The target is N-(5'-phosphoribosyl)anthranilate isomerase from Actinomycetes.

Target sequence: MTFIKMCGLQDEATVDLAVELGVDAVGFVLVKSPRRISPDRAATLRTRVPAGTLAVGVYVNASLDEIVTTARAANLDHVQVHDLRSADDVRVLHDAGFTVIRAINTGGAEALSEDFGADLLLVDGAVAGAGKTWDWQDRSALPSGRWVLAGGLNPDNVERALATSGAWGVDVSSGIEAERGVKDPGLMRAFAQAVRRNAPE

Starting minibinder, 72 residues: GVSEASANDVRNLLNFYAEDAAEEGVPPEVLDEFLDFYKKEGDASKTVRENLEAFAKQYPGDEAEIFLKLLQ

Here is the predicted structure of the unmutated complex.
């Protein structure tokens, strides 16, 4: 019911577990990060992701040409980009054949009311300098329709985050790790279970 | 100053790395100080890395240099 994305996957075991858990999307970080994998490695892992599950390349601080080149090398058709500047950027990626997830941060009350024509919005609830999760008092800054909540989610907080935000889906990375860049199977199972305990309707 | 769109791009980049930065000893207030520096004194014709380098030269601790390493 609730859309689940598990991000920063780096090996066959964690991809296979995410698929076993029935998540809706897996994310491969293709830029500098403790979770980074090469496009060739992502292409290999992509072969383990079934047709009903999205395989998403994750980018920040990469040129559009770099995104297109590396996502093609990884055999990915979904890209999540954290620093899109305009609808023109999205059109370039659409013209190249990609489904585009726009990742934005709305915690600063500077609502990014534009989706730039992206296919899905991912809203990072972690705000630089805030030290706390989302200020839910101003829901008008949140997108209408379907959107994915990200940022600081883990098995212990995801139920409350869903209940207070009204998000259509969730994205998790560090909250399912034993340590930075190392996924923990127990946390992966616990996260999926927590999301599903609170699946409304 | 820099445009609202340019400042939002920098905010999104900082948020992408914020958890990793905190684990390396770069607390969120340092990232806030860089964002504030960028909004007031940033050069949108330069890369975020180049602007962060300028910030690091005036920042009194090691935290800005640590963050630069994460952005390699």
């Amino acid at each position: 019911m609730t859309f689940i994305k598990m991000c920063g996957l780096q090996d066959e075991a964690t991809v296979d577990l995410a698929v076993e858990l029935g998540v809706d999307a897996v994310g491969f970080v293709l830029v500098k990060s403790p979770r980074r994998i090469s496009p060739d490695r992502a292409a290999t892992l992509r072969t383990r992701v079934p047709a009903g599950t999205l395989a998403v390349g994750v980018y920040v601080n990469a040129s559009l040409d770099e995104i297109v080149t590396t996502a093609r090398a990884a055999n990915l058709d979904h890209v999540q980009v954290h620093d899109l500047r305009s609808a023109d950027d999205v059109r370039v990626l659409h013209d190249a054949g990609f489904t585009v997830i726009r990742a934005i941060n709305t915690g600063g009350a500077e609502a990014l009311s534009e989706d730039f024509g992206a296919d899905l919005l991912l809203v990072d609830g972690a705000v630089a300098g805030a030290g706390k999760t989302w200020d839910w008092q101003d829901r008008s800054a949140l997108p209408s329709g379907r959107w994915v909540l990200a940022g600081g989610l883990n098995p212990d907080n995801v139920e409350r985050a869903l209940a207070t935000s009204g998000a259509w889906g969730v994205d998790v990375s560090s909250g399912i790790e034993a340590e930075r860049g190392v996924k923990d199977p127990g946390l992966m199972r616990a996260f999926a279970q927590a999301v599903r305990r609170n699946a409304p309707e | 100053g820099v445009s609202e769109a340019s400042a939002n791009d920098v905010r999104n980049l900082l948020n992408f790395y914020a958890e990793d930065a905190a684990e390396e000893g770069v607390p969120p207030e340092v990232l806030d100080e860089f964002l504030d520096f960028y909004k007031k004194e940033g050069d949108a014709s330069k890369t975020v890395r180049e602007n962060l380098e300028a910030f690091a030269k005036q920042y009194p601790g090691d935290e800005a240099e640590i963050f630069l390493k994460l952005l390699q």

All structures, and all verdicts on whether binding rose, fell or held, were computed rather than measured.

## Step 1: Positions 13 and 49

The binder received L to V at position 13, in helix 1, and R to P at position 49, in helix 3. L13 had rested against target V60 and N61, while R49 had no consistent contact. Were the binder to take on both, the predicted result would be improved binding, so this became the running best.

V13 kept target V60 and traded N61 for D83, and P49 grazed N61. A few contacts elsewhere disappeared, including binder D9 against target R85. Valine may have fitted better, but neither substitution can be credited alone.

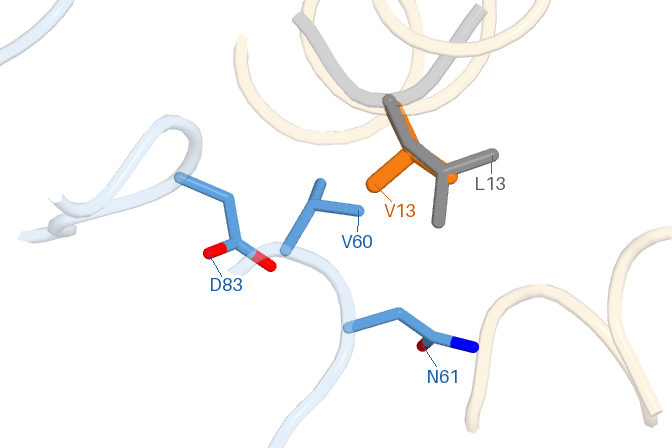
L to V at position 13 beside target V60, N61 and D83, with the old side chain gray, the new one orange and target residues blue. Throughout, dashed lines are the polar contacts of just the one model drawn; the text counts only contacts that most of the models share.

## Step 2: Position 12

N to D at position 12 replaced an asparagine that had only brushed target H82 and N105. The binder bearing it was predicted to engage the target about as tightly as the running best, and N12 stayed.

D12 lay against target D83 and hydrogen-bonded to N105, while binder N15 lost its hydrogen bond to the backbone of target A128. Gains and losses may have cancelled.

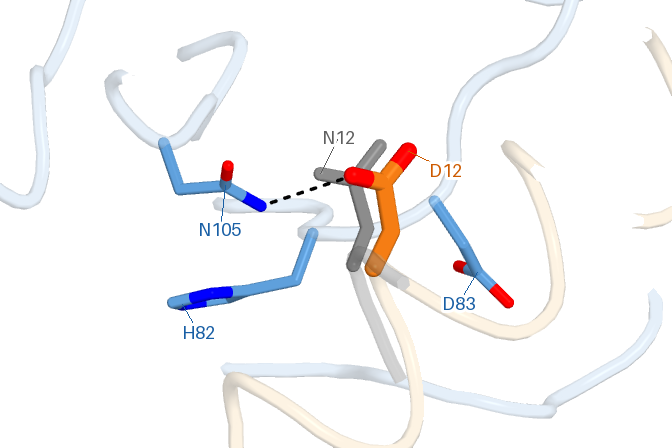
N to D at position 12, with target H82, D83 and N105.

## Step 3: Positions 16 and 49

F to I at position 16 came with P to T at position 49. F16 had nestled among target V31, V58, V60 and H82, and P49 had skimmed N61. With these substitutions, the modelled binder gripped the target far worse, and neither was kept.

No reliable pose emerged. Removing an aromatic ring from a largely hydrophobic patch seems the likelier cause, though the two effects were not separated.

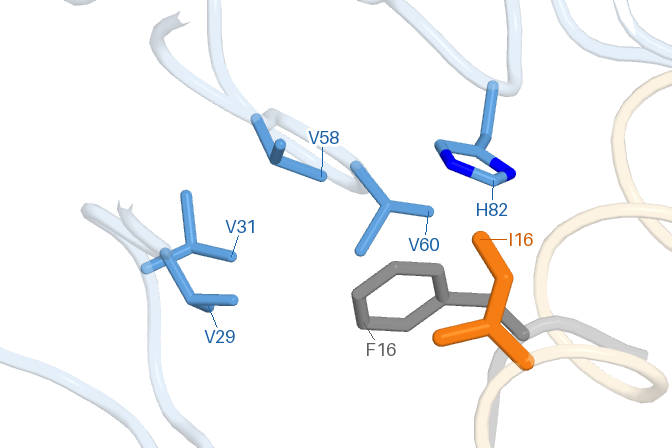
F to I at position 16, with target V29, V31, V58, V60 and H82.

## Step 4: Position 16

F to R at position 16 changed only the residue facing those valines and H82. It greatly weakened predicted binding, so F16 remained.

The binder again could not be placed with confidence. Arginine is large, but burying its charge among valines would probably cost hydration with little in return.

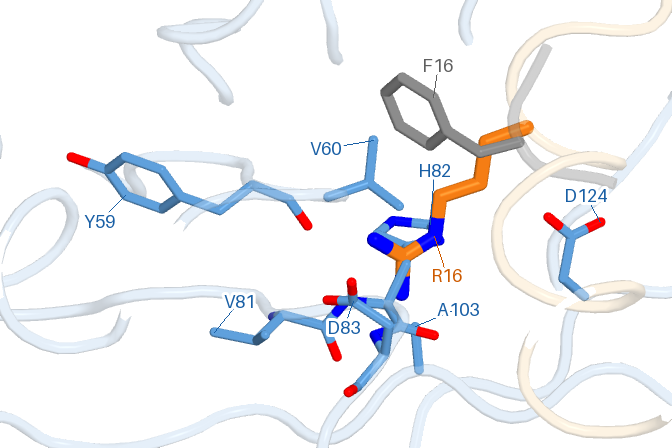
F to R at position 16, laid onto the earlier design's pose, with target residues including V60, H82, D83 and D124.

## Step 5: Position 20

D to A at position 20 removed a helix 1 carboxylate that had formed a salt bridge with target R35 and sat against P34 and R180. Introducing it sharply decreased the computed affinity, and D20 was retained.

There was no trustworthy pose to inspect. Presumably alanine left these two arginines without a nearby countercharge.

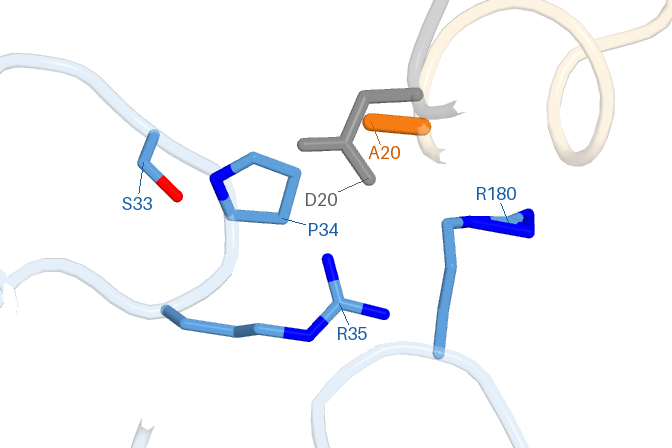
D to A at position 20, with target S33, P34, R35 and R180.

## Step 6: Position 6

Let's talk about S to D at position 6, where the helix 1 serine had no lasting target contact. It helped predicted binding and joined the running best.

D6 made no steady contact either, although binder D9 settled back against target R85. Direct contacts explain little here; longer-range attraction to that arginine is one possibility.

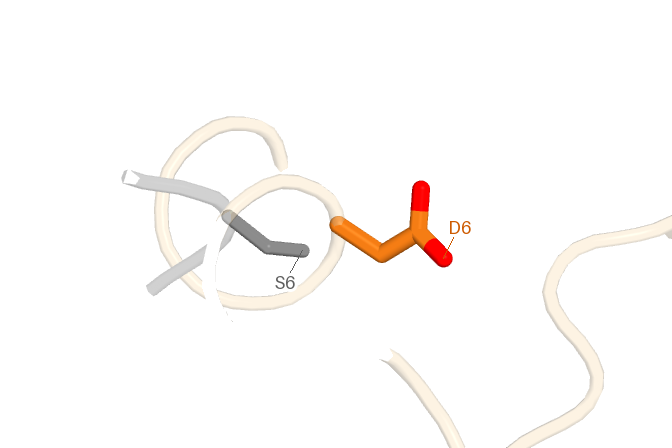
S to D at position 6, with no target residue close enough to draw.

## Step 7: Position 28

P to S at position 28 altered a helix 2 residue in glancing contact with target A128. Were the binder to adopt it, the expected result would be essentially unchanged binding, so P28 stayed.

S28 had no stable target contact, suggesting that the proline's light touch had contributed little.

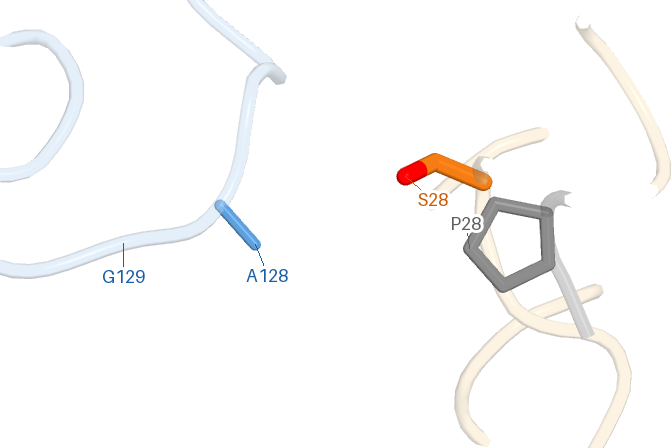
P to S at position 28, with target A128 and G129.

## Step 8: Position 71

L to A at position 71 shortened a helix 4 side chain that had just reached target K32. This variant was computed to engage the target about as tightly as the running best and was not carried forward.

A71 still grazed K32. Binder N15, L31 and P49 picked up contacts with target V127, A128 and N61, respectively, apparently to little net effect.

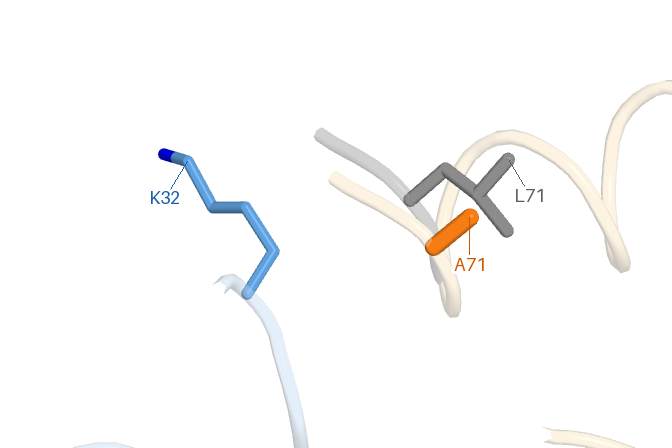
L to A at position 71, with target K32.

## Step 9: Position 17

Y to A at position 17 removed a helix 1 ring that had leaned on target K32 and V60 and hydrogen-bonded to the K32 backbone. With alanine, the binder was predicted to grip worse, and Y17 was kept.

A17 held no steady contact, and the pose shifted. New contacts appeared, including binder F16 with target V29, but binder D20 left target P34. The tyrosine probably helped hold the helix in register.

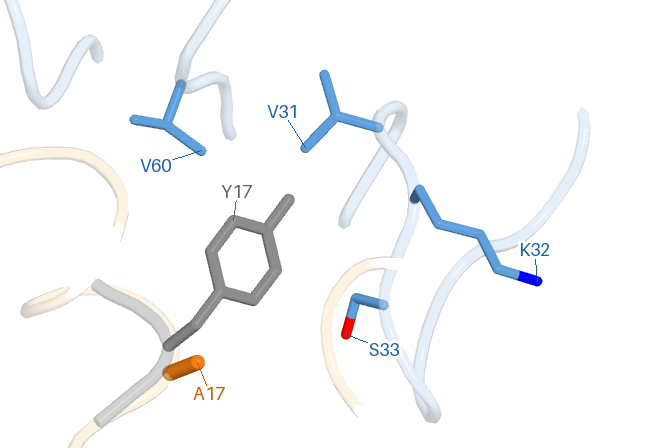
Y to A at position 17, with target V31, K32, S33 and V60.

## Step 10: Position 24

E to P at position 24 replaced a helix 1 glutamate that had lain along target R180 in a salt bridge. The substitution severely weakened modelled binding and was dropped.

In a shifted pose, P24 merely skimmed target A126, V127, A128 and G131. Binder D20 gained hydrogen bonds to target S33 and R35 but lost R180. Both the missing charge and proline's tendency to disrupt helices could have mattered.

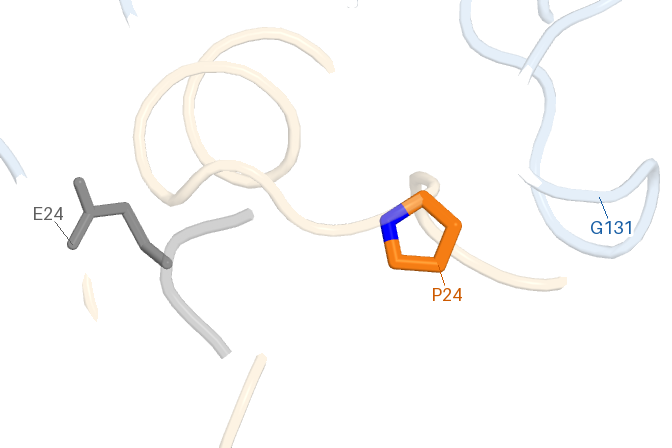
E to P at position 24, with the old binder laid onto the new pose near target G131.

## Step 11: Position 20

D to E at position 20 lengthened the acid contacting target P34, R35 and R180 by one methylene. Introducing it decreased predicted affinity, so aspartate stayed.

E20 kept P34 and the R35 salt bridge and added a hydrogen bond to target S33, but no longer rested on R180. Binder E23 also paired with R35. Since alanine had fared worse still, both charge and reach seemed to matter.

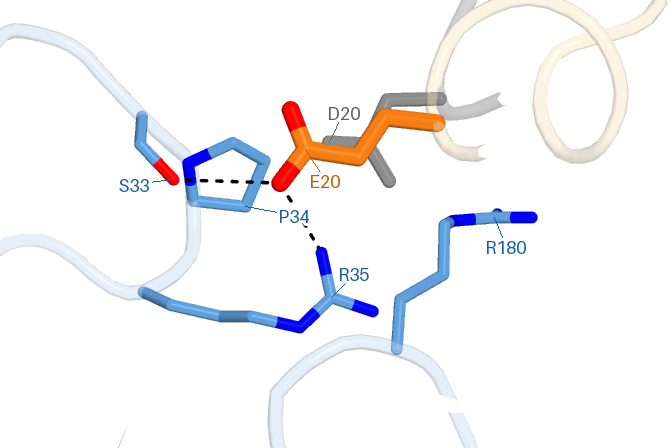
D to E at position 20, with target S33, P34, R35 and R180.

## Step 12: Position 31

Consider L to V at position 31, a helix 2 site without a regular target partner. It made no real difference to predicted binding, and L31 remained.

V31 met target A128 and G129, and binder E19 hydrogen-bonded to the backbone of target G152. As at position 28, contact around A128 appeared to be worth little.

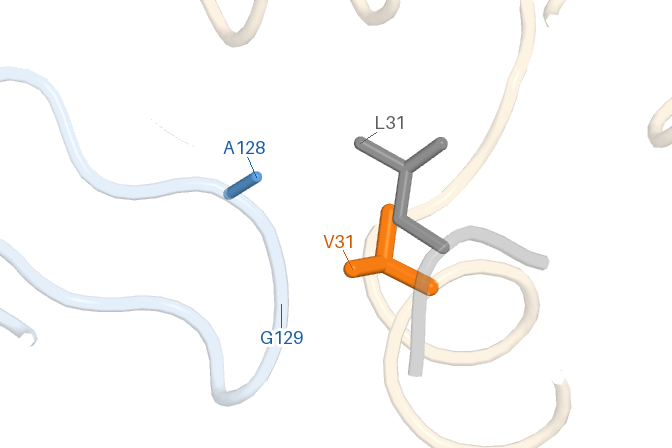
L to V at position 31, with target A128 and G129.

## Step 13: Position 71

L to M at position 71 put a more flexible side chain where leucine had brushed target K32. Were the binder to carry it, binding would be expected to stay about level, so the running best stood.

M71 touched K32 just as faintly. Together with the alanine result, this suggested a tolerant, peripheral site.

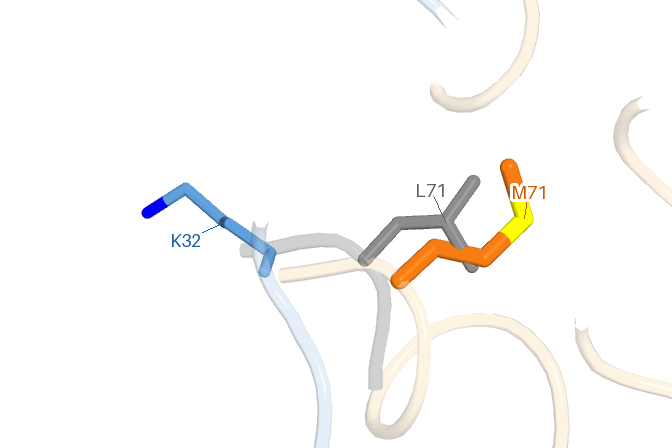
L to M at position 71, with target K32.

## Step 14: Position 9

D to A at position 9 removed a helix 1 acid that had pressed against target R85 and formed a salt bridge with it. The binder bearing alanine was predicted to engage the target far more tightly than the running best, and took its place.

A9 sat against both target D83 and R85. Binder R11 reached target G108, binder N12 hydrogen-bonded to the backbone of target N105, and binder V13 moved from target N61 to D83. Repulsion from D83, or the cost of desolvating D9, may have outweighed the salt bridge. Alanine also favors helices.

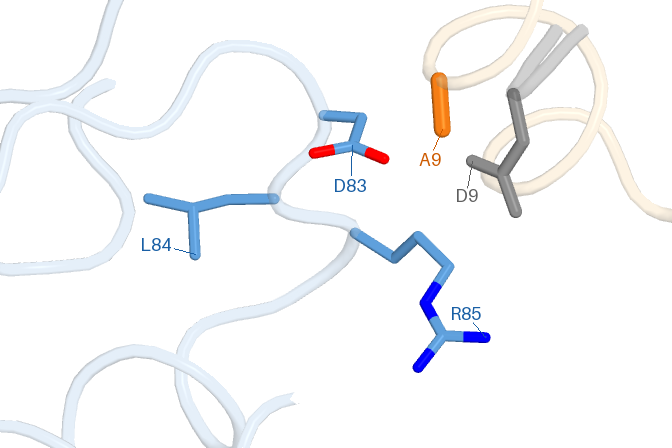
D to A at position 9, with target D83, L84 and R85.

## Step 15: Position 13

V to K at position 13 placed a long, charged side chain where valine had contacted target V60 and D83. With lysine, the binder's computed grip was far worse, and V13 was retained.

K13 lay against target V60 and N61 and hydrogen-bonded to N61, but binder N12 lost its bond to the backbone of target H82. The site probably suited a compact nonpolar group better.

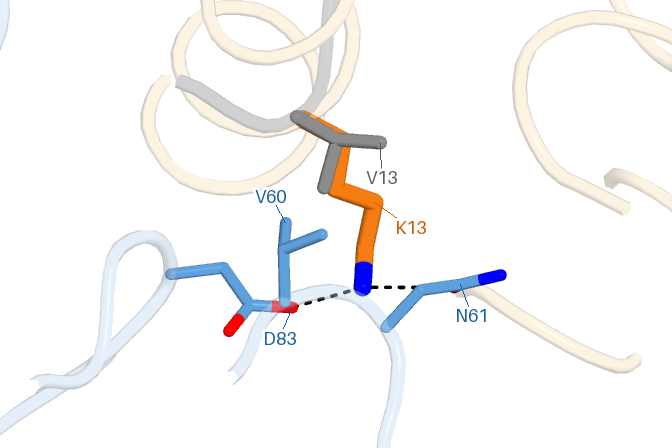
V to K at position 13, with target V60, N61 and D83.

## Step 16: Positions 23 and 70

E to R at position 23 was paired with L to K at position 70. The old residues had only grazed target R180 and K32, respectively. The pair left predicted binding roughly unchanged and was not adopted.

R23 rested on R180 despite their like charges, and K70 stayed marginal. Binder R11 traded target G108 for T106 and A109, while binder N15 and E19 lost hydrogen bonds. Solvent exposure may have softened the repulsion, or opposing effects may have balanced.

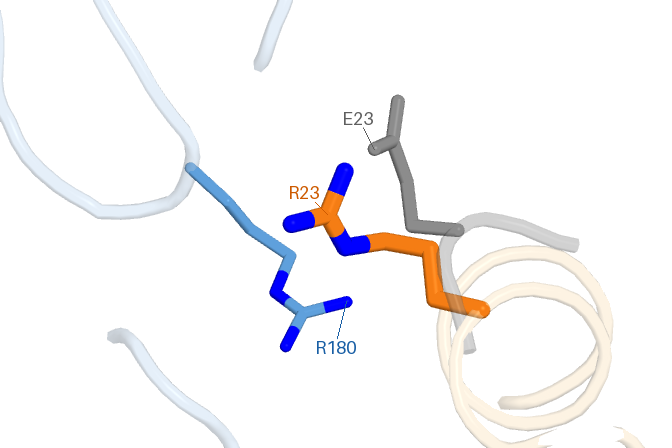
E to R at position 23, with target R180.

## Step 17: Position 6

D to R at position 6 reversed the charge of a residue in slight contact with target R85. Introducing it lowered the expected affinity, so D6 stayed.

R6 brought positive charge close to R85, and binder A9 lost its contact with that arginine. Electrostatics would fit the whole series here, with aspartate ahead of both serine and arginine.

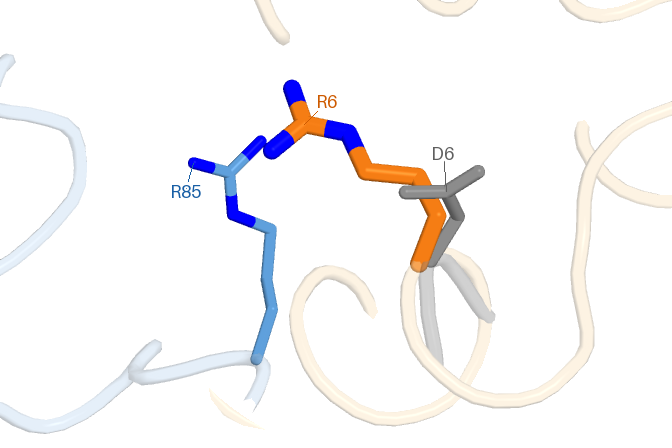
D to R at position 6, with target R85.

## The overall best

The best design came from step 14 and was predicted to bind far better than the start, with a confidently modelled interface. It carried S to D at position 6, D to A at position 9, L to V at position 13 and R to P at position 49.

Final sequence: GVSEADANAVRNVLNFYAEDAAEEGVPPEVLDEFLDFYKKEGDASKTVPENLEAFAKQYPGDEAEIFLKLLQ

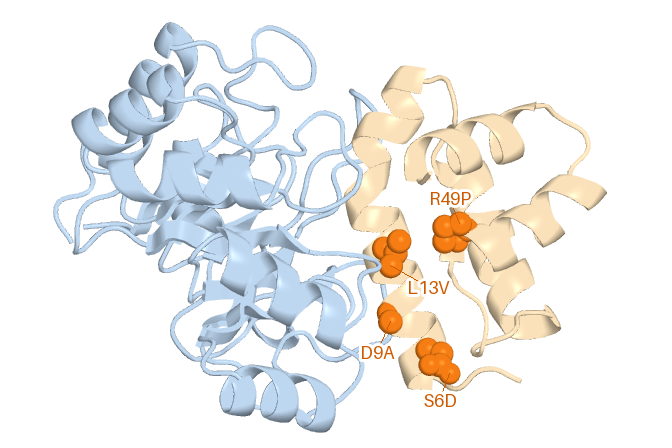
The final complex, with the target pale blue, the binder pale orange and side chains that differ from the start as orange spheres.

The predictions favor an interface carried by binder helix 1. Its center wants aromatic F16 against target V60 and H82, Y17 reaching the target K32 backbone, and a compact nonpolar residue at position 13. One end wants acids, with short D20 for target R35 and E24 for target R180. The other prefers small, neutral A9 beside target D83 and R85, with an acid farther out at position 6. Binder R11, N12, N15 and E19 add hydrogen bonds, though their individual worth was not established.

The predictions argue against positive charge at binder positions 6, 13 and 16, losing either central ring, shortening or lengthening D20, proline at 24, and aspartate at 9 despite its salt bridge. The substitutions tried at peripheral positions 28, 31 and 71 made little predicted difference, even when they added contacts.